Researcher: The target is FliT, a flagellar protein from Bacillus, and the binder is a nanobody.

Target sequence: MSQVQEIYDLTTRLYELLKVEGTNEERDVVIPEVDLLLIKRQELLDQLKDPFSDEEKLMGQEIIEMNRVIDEKMVHLKSTIQADINKLKKQKSSNEKYTNPYKNVSLDGTFFDKKK

Starting nanobody: QVQLVESGGGSVQAGGSLRLSCVASGDTDSIHAYGWFRQAPGKEREGVAALSTSFDYTYYADSVKGRFTVSLDNAKNTVYLQMNSLKPEDTALYYCAAGQKKLGLPLNERYYDYWGQGTQVTVSA

Backbone model:
Amino acid sequence: MSQVQEIYDLTTRLYELLKVEGTNEERDVVIPEVDLLLIKRQELLDQLKDPFSDEEKLMGQEIIEMNRVIDEKMVHLKSTIQADINKLKKQKSSNEKYTNPYKNVSLDGTFFDKKK
Amino acid sequence: QVQLVESGGGSVQAGGSLRLSCVASGDTDSIHAYGWFRQAPGKEREGVAALSTSFDYTYYADSVKGRFTVSLDNAKNTVYLQMNSLKPEDTALYYCAAGQKKLGLPLNERYYDYWGQGTQVTVSA
């Protein structure tokens, strides 16, 4: 299996995972899997080398289209998590024992090919 | 190291055309994407058009589809942005960008490593 095919498969999994709107509980299960897939995908992206076959070029084009949808869903997810954090801060001002349930989730905006 | 120099900006009336050029020099073999971005007064910089040298495709913001065309002359290491049917809303400082990533978001500035100084495009009503 080529590296482009492996990236395609991981990207498809991310796409399908993020396509489903869910409850906070469902989201809590999804977030760790998304993080794992992003890590695995980044490792493959770091090794990716030109040139590409015609089939790989078509897969690359499809990956980039899926990346656009994935990015939209990740931006939405980040916004939802920030809103939940803000609610928790408001509740915390009346109850000092509450902790942030999302503190281990990456909130940076960089989840594709990282700069280096 | 890659240097990018834009040219071809100027003033035109609505409905007119301009062609921007961006000459890339230096380690251009390391570049796998070129993009055009623009920043209008009081607005965030936004992606306009991009092309992939690795995957041989072009990408356009919805606001410019059908009016703008990005192309690359490999022999001259020059990226062009042909802008047709210009509108006052296209008025902006236009930047050329080059990226070393093969996969990413073509219209997201975070995936670009090198930037030109910008060339002004002004479209009067």
């Amino acid at each position: 299996m080529s590296q482009v095919q492996e990236i395609y498969d991981l990207t498809t999994r991310l796409y399908e995972l993020l396509k489903v709107e869910g409850t906070n509980e469902e989201r809590d299960v999804v977030i760790p899997e998304v993080d794992l897939l992003l890590i695995k995908r980044q490792e493959l992206l770091d090794q990716l080398k030109d040139p590409f076959s015609d089939e790989e070029k078509l897969m690359g084009q499809e990956i980039i289209e899926m990346n656009r949808v994935i990015d939209e869903k990740m931006v939405h997810l980040k916004s939802t998590i920030q809103a939940d954090i803000n609610k928790l801060k408001k509740q915390k001002s009346s109850n000092e024992k509450y902790t942030n349930p999302y503190k281990n989730v990456s909130l940076d905006g960089t989840f594709f090919d990282k700069k280096k | 190291q890659v240097q990018l120099v834009e040219s071809g900006g100027g003033s035109v009336q609505a409905g007119g055309s301009l062609r921007l050029s961006c000459v890339a020099s230096g380690d251009t073999d390391s570049i796998h994407a070129y993009g055009w971005f623009r920043q209008a007064p009081g607005k965030e910089r936004e992606g306009v058009a991009a092309l992939s040298t690795s995957f041989d495709y072009t990408y356009y913001a919805d606001s410019v589809k059908g009016r703008f065309t990005v192309s690359l002359d490999n022999a001259k290491n020059t990226v062009y942005l042909q802008m047709n049917s210009l509108k006052p809303e296209d008025t902006a400082l236009y930047y050329c960008a080059a990226g070393q990533k093969k996969l990413g978001l073509p219209l997201n500035e975070r995936y670009y490593d090198y930037w030109g100084q910008g060339t002004q495009v002004t479209v009067s009503a």

What is the site like?

Modeller: It is a largely helical surface with neighbouring loops, mixing hydrophobic and charged side chains. All the structures and binding effects here are computed from modelled interfaces, not measured. Numbering runs straight along each chain, with no antibody scheme.

At the start, the binder's CDR2 loop lies against target Phe52, Lys57 and Gln61. In CDR3, Leu103 sits among target Ile7, Leu45, Leu48, Gly60, Ile63 and Ile64, while Leu105 meets target Asn67, Arg68, Asp71 and Phe112.

Researcher: Is predicted binding preserved in the variant that swaps the binder's tyrosine 57 to phenylalanine and arginine 110 to serine?

Modeller: No, it's reduced. Tyr57 in CDR2 rests against target Gln61, and Arg110 in CDR3 only grazes target Thr110. The swaps remove a hydroxyl and a positive charge, but the variant has no reliable placement on the target, so its contacts can't explain the loss. The starting design stays.

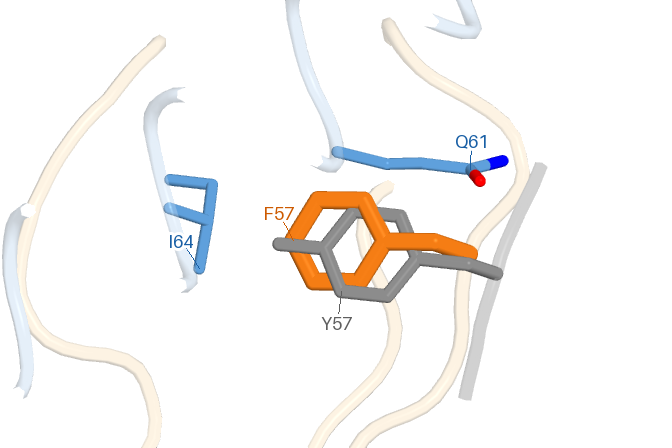
Tyrosine 57 to phenylalanine near target Gln61 and Ile64, with the old side chain gray, the new one orange and target residues blue. These views use one predicted model apiece and draw its polar contacts as dashes; a bond that most other predictions lack is treated as absent in the text.

Researcher: Is predicted binding preserved, improved or reduced following leucine 103 to tyrosine?

Modeller: Greatly reduced, so the swap is dropped. Leu103 fills the hydrophobic patch around target Leu45, Ile63 and Ile64, and its backbone hydrogen-bonds to target Asp113. With tyrosine, the position of the binder becomes uncertain. A bulky ring with a polar tip probably fits that patch poorly.

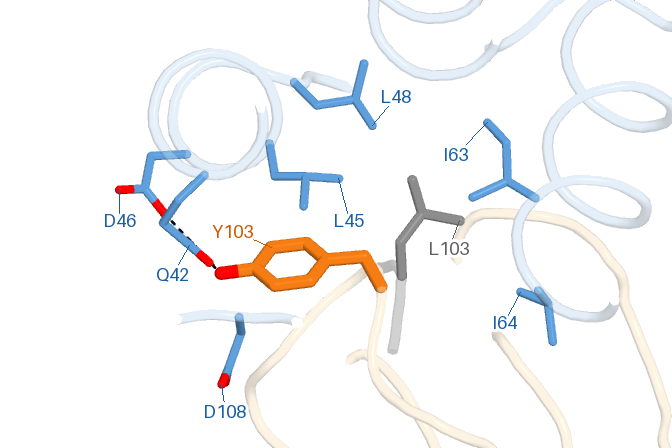
Leucine 103 to tyrosine, with target residues including Leu45, Leu48, Ile63 and Ile64.

Researcher: Would you expect aspartate 56 to alanine, with tyrosine 59 to phenylalanine, to loosen the binder's hold?

Modeller: Yes, the predicted hold loosens sharply. In CDR2, Asp56 forms a salt bridge with target Lys57, and Tyr59 leans on target Ile64. Alanine can't make that bridge, which may matter, but no dependable arrangement emerges and the two effects can't be separated. The starting design remains the best design so far.

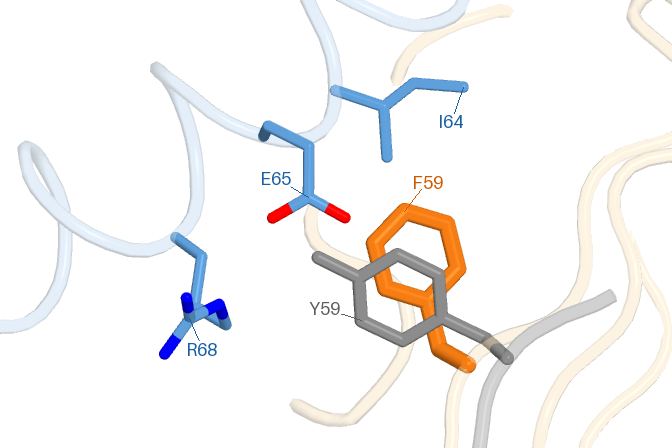
Tyrosine 59 to phenylalanine near target Ile64, Glu65 and Arg68.

Researcher: Sort tyrosine 111 to aspartate into one of three bins: stronger binder, weaker binder or no change.

Modeller: Stronger binder, as predicted, and it becomes the best design so far. Tyr111 in CDR3 lies against target Phe112 and hydrogen-bonds to its backbone, whereas aspartate makes no lasting contact, so the local picture doesn't explain the gain. Elsewhere, binder Tyr59 trades target Ile64 for packing and a hydrogen bond with target Arg68, and the Leu103 backbone bonds to target Asn67. Binder Phe55 and Lys102 lose touch with target Lys57 and Phe52, respectively. Removing the ring may let the loops settle differently.

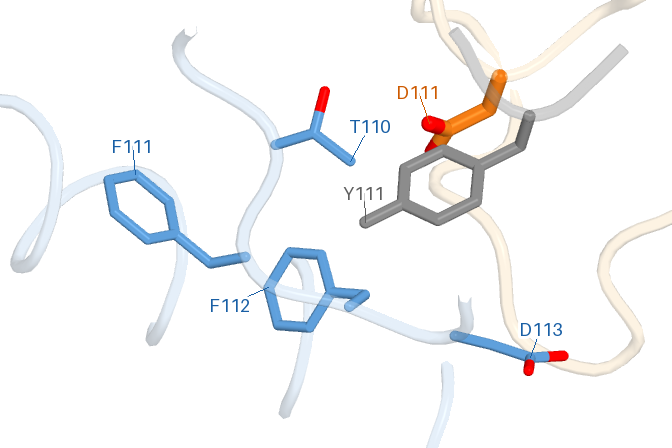
Tyrosine 111 to aspartate near target Thr110, Phe111, Phe112 and Asp113.

Researcher: Is predicted binding preserved with serine 52 to aspartate and arginine 110 to lysine?

Modeller: Preserved and improved, and both swaps carry forward. Ser52 in CDR2 only brushes target Ile64, while the larger aspartate sits against it. Binder Phe55 also regains target Lys57. Neither arginine nor lysine at 110 engages the target consistently here, so a closer fit at 52 is the likelier cause, though it isn't isolated.

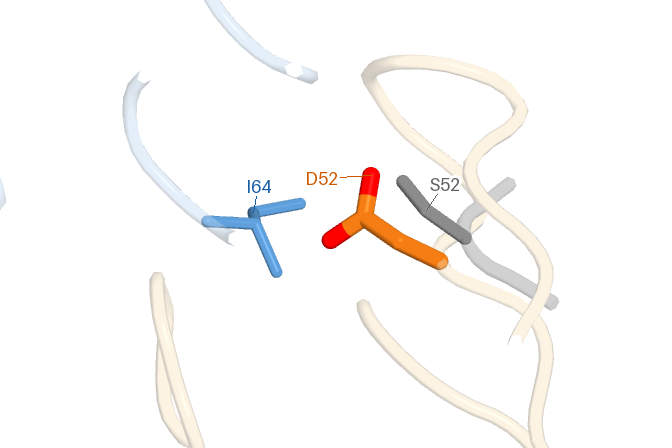
Serine 52 to aspartate beside target Ile64.

Researcher: With aspartate 56 to asparagine and tyrosine 59 to glutamate, is predicted binding preserved, improved or reduced?

Modeller: Reduced, and neither is kept. Neutral Asn56 gives up the salt bridge to target Lys57 and merely skims target Gln61. Glu59 might seem a natural partner for target Arg68, yet it hardly reaches it, where tyrosine offers both a ring and a hydrogen bond. Binder Tyr57 also loses a hydrogen bond to target Glu65. Either swap could be responsible.

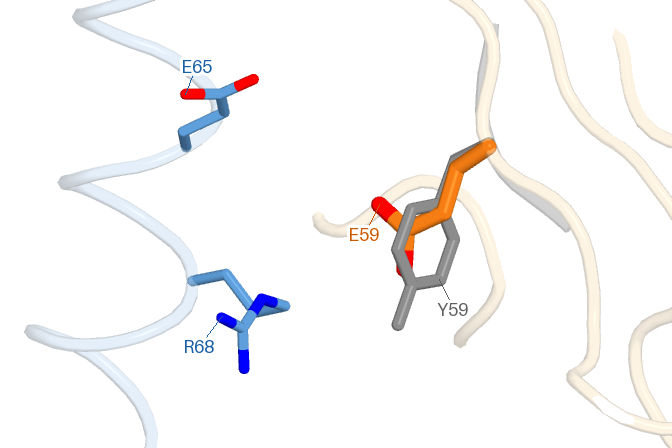
Tyrosine 59 to glutamate near target Glu65 and Arg68.

Researcher: Would you expect serine 54 to alanine, with lysine 102 to tyrosine, to loosen the hold?

Modeller: No, the pair is predicted to tighten it, giving a new best design so far. Position 54 in CDR2 stays against target Phe52. In CDR3, Lys102 touches target Leu45 and bonds to the backbones of Leu45 and Leu48. Tyr102 instead spreads over target Leu48, Lys49 and Phe52, and hydrogen-bonds to the backbone and side chain of target Asp50. The Asp56 backbone also gains a bond to target Gln61. A ring with a polar tip plausibly suits this mixed loop, although alanine may contribute.

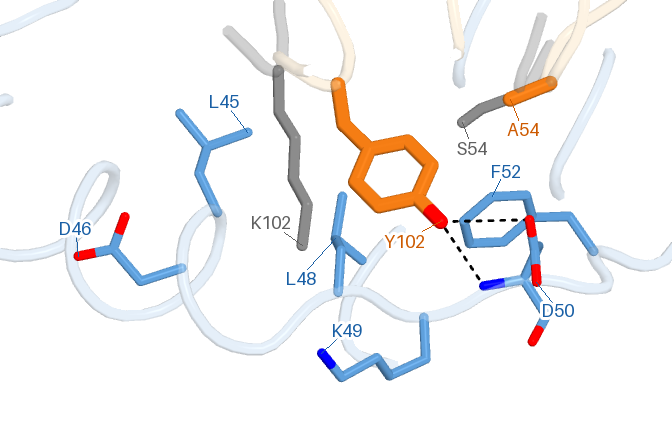
Lysine 102 to tyrosine and serine 54 to alanine, with target residues including Leu48, Lys49, Asp50 and Phe52.

Researcher: Which bin for alanine 33 to valine with glutamine 100 to serine: stronger, weaker or no change?

Modeller: Essentially no predicted change, and the pair isn't adopted. Neither position 33 in CDR1 nor 100 in CDR3 makes a persistent target contact, before or after. Binder Leu103 picks up target Ile7 and Leu48, while binder Asp52 and Pro106 slip off target Ile64 and Arg68. Those shifts may cancel out.

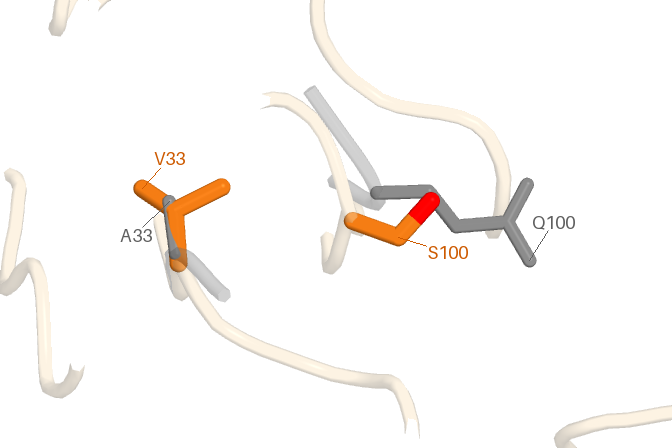
Alanine 33 to valine and glutamine 100 to serine, with no target residue near enough to draw.

Researcher: Is predicted binding preserved when glutamine 100 to serine comes with leucine 103 to isoleucine?

Modeller: No, it's reduced, and both are set aside. Position 100 again stays clear of the target. Ile103 keeps target Leu45 and Ile63 but loses Gly60, Ile64 and the backbone hydrogen bond to Asn67. Since Ser100 appears tolerated in the previous variant, I suspect isoleucine: it is as hydrophobic as leucine, but branches closer to the backbone.

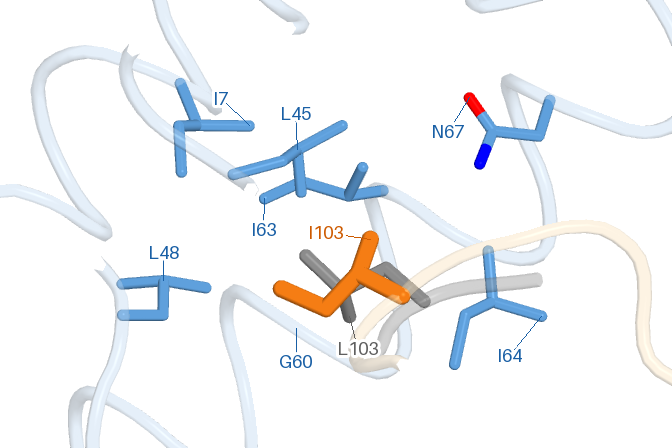
Leucine 103 to isoleucine, with target residues including Leu45, Gly60, Ile63, Ile64 and Asn67.

Researcher: Is predicted binding preserved, improved or reduced following tyrosine 59 to tryptophan and lysine 101 to tryptophan?

Modeller: Heavily reduced, so neither stays. Trp59 scarcely meets target Arg68, losing tyrosine's packing and hydrogen bond. In CDR3, Lys101 has a salt bridge to target Asp113, which Trp101 exchanges for contact with target Lys114. The larger rings apparently don't compensate for the lost polar pairings, though each one's share is unknown.

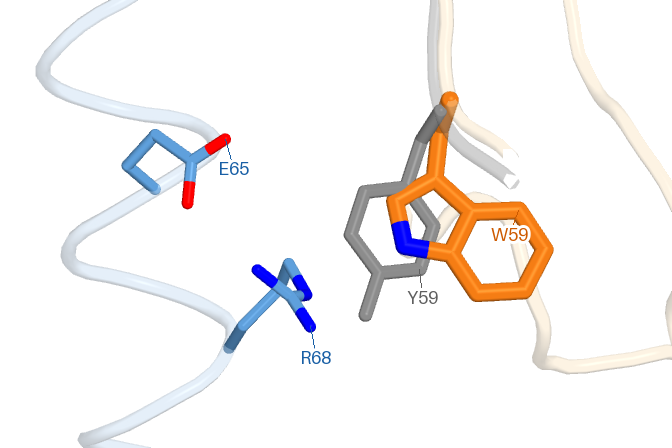
Tyrosine 59 to tryptophan near target Glu65 and Arg68.

Researcher: Would you expect lysine 110 to glutamate to loosen the hold?

Modeller: No, the predicted hold is about the same. Lys110 at most brushes target Thr110, and glutamate finds no regular partner. This position seems too peripheral for a charge reversal to matter. The best design so far keeps lysine.

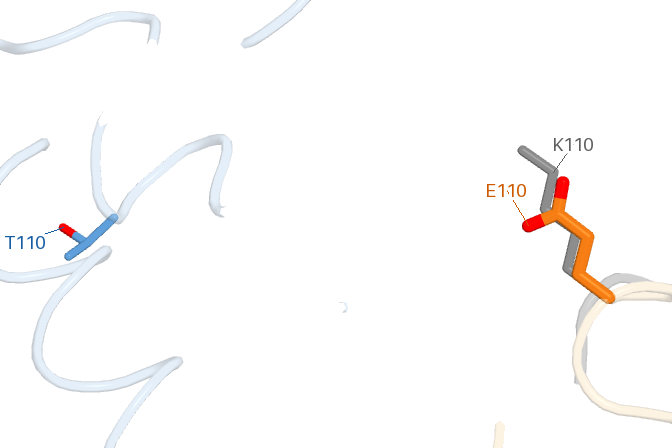
Lysine 110 to glutamate near target Thr110.

Researcher: Sort leucine 103 to lysine with lysine 110 to valine: stronger, weaker or no change?

Modeller: A weaker binder in the prediction, and it isn't carried forward. The nanobody shifts on the target. Lys103 leaves the hydrophobic patch, its backbone bonding to target Gln42, while the Val110 backbone bonds to target Lys115. Binder Lys101 gains a salt bridge to target Asp50, but Tyr59 loses target Arg68. The cost of burying a charge at 103 could drive the move, though valine's part isn't separated.

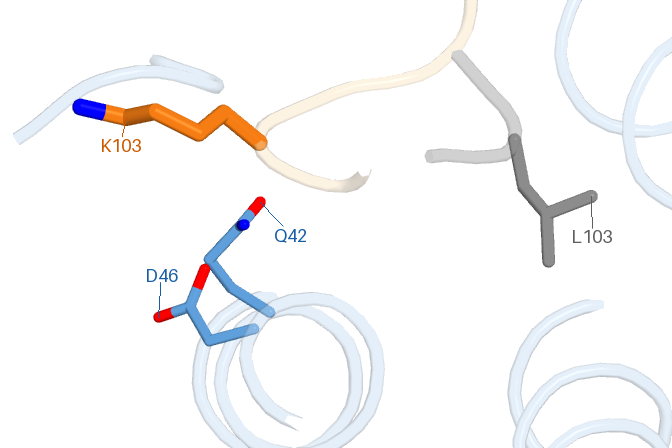
Leucine 103 to lysine near target Gln42 and Asp46, with the old binder overlaid on the new pose.

Researcher: Is predicted binding preserved in the asparagine 108 to arginine variant?

Modeller: Yes, essentially preserved. Asn108 in CDR3 is only just in reach of target Thr110. Arginine lies against it and adds a salt bridge with target Asp71, without a clear benefit. Perhaps a bridge at the rim gains little over contact with water. Asparagine stays.

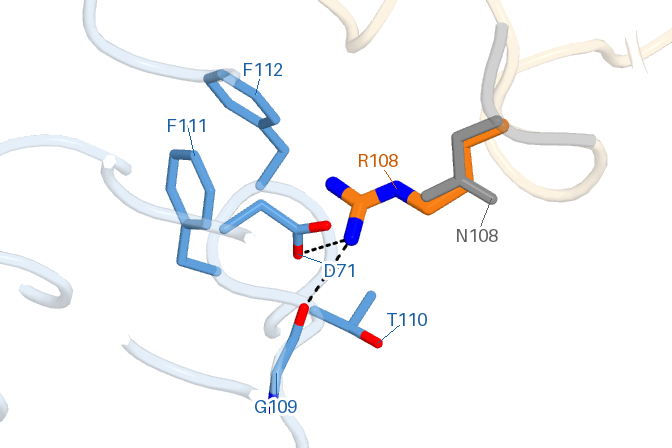
Asparagine 108 to arginine, with target residues including Asp71, Thr110 and Phe112.

Researcher: After alanine 54 to glycine and tyrosine 102 to glutamate, is predicted binding preserved, improved or reduced?

Modeller: Reduced by a wide margin, and both are discarded. Without a methyl group, Gly54 only skims target Phe52 and Lys57. Glu102 loses tyrosine's broad contact and its bonds to target Asp50, keeping just a faint touch on target Leu45 and Leu48. Both swaps strip packing from around Phe52, and glutamate may also be repelled by Asp50.

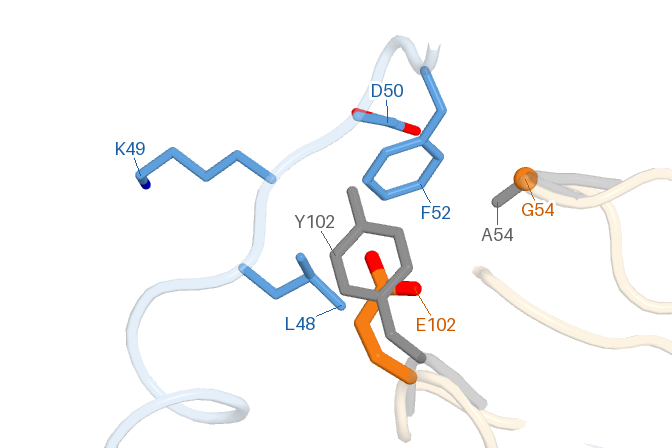
Tyrosine 102 to glutamate and alanine 54 to glycine near target Leu48, Lys49, Asp50 and Phe52.

Researcher: Would you expect aspartate 52 to serine, with tyrosine 57 to phenylalanine, to loosen the hold?

Modeller: Yes, the modelled hold loosens, and the pair is dropped. Ser52 falls away from target Ile64. Phe57 keeps target Gln61 and Ile64 but, lacking a hydroxyl, loses the hydrogen bond and contact with target Glu65. Both variants carrying Phe57 fare worse, which hints that the hydroxyl matters, but each includes a second swap.

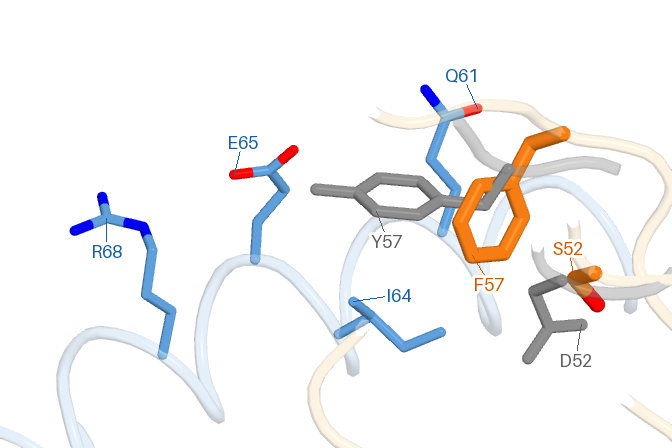
Tyrosine 57 to phenylalanine and aspartate 52 to serine near target Gln61, Ile64, Glu65 and Arg68.

Researcher: Which design comes out best overall?

Modeller: The one combining serine 52 to aspartate, serine 54 to alanine, lysine 102 to tyrosine, arginine 110 to lysine and tyrosine 111 to aspartate. It is predicted to bind far better than the start, with a confidently modelled interface.

Its sequence: QVQLVESGGGSVQAGGSLRLSCVASGDTDSIHAYGWFRQAPGKEREGVAALDTAFDYTYYADSVKGRFTVSLDNAKNTVYLQMNSLKPEDTALYYCAAGQKYLGLPLNEKDYDYWGQGTQVTVSA

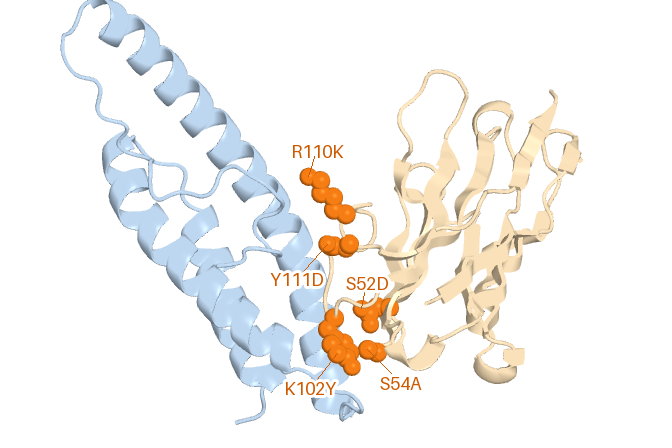
The whole final complex, with the target pale blue, the binder pale orange and side chains that differ from the start as orange spheres.

Researcher: What does this target want from a binder?

Modeller: The predictions favor leucine at binder position 103, against target Leu45, Gly60, Ile63 and Ile64. Around target Phe52, they favor tyrosine at 102, which also bonds to Asp50, together with alanine at 54. Binder Phe55, Leu105 and Pro106 supply further packing, though no variant tests them.

The favored polar pairings are binder Asp56 with target Lys57, Tyr57 with Glu65, Tyr59 with Arg68, and Lys101 with Asp113, with binder Asp52 resting against target Ile64. Most of that evidence comes from paired swaps. At 111, aspartate is preferred to tyrosine, despite sitting near the like-charged target Asp113. Swaps at binder positions 33, 100, 108 and 110 seem to offer little.

The predictions argue against a ring, a charge or a branch near the backbone at 103, against glutamate at 102 with glycine at 54, and against giving up the tyrosines at 57 and 59 or the charges at 56 and 101.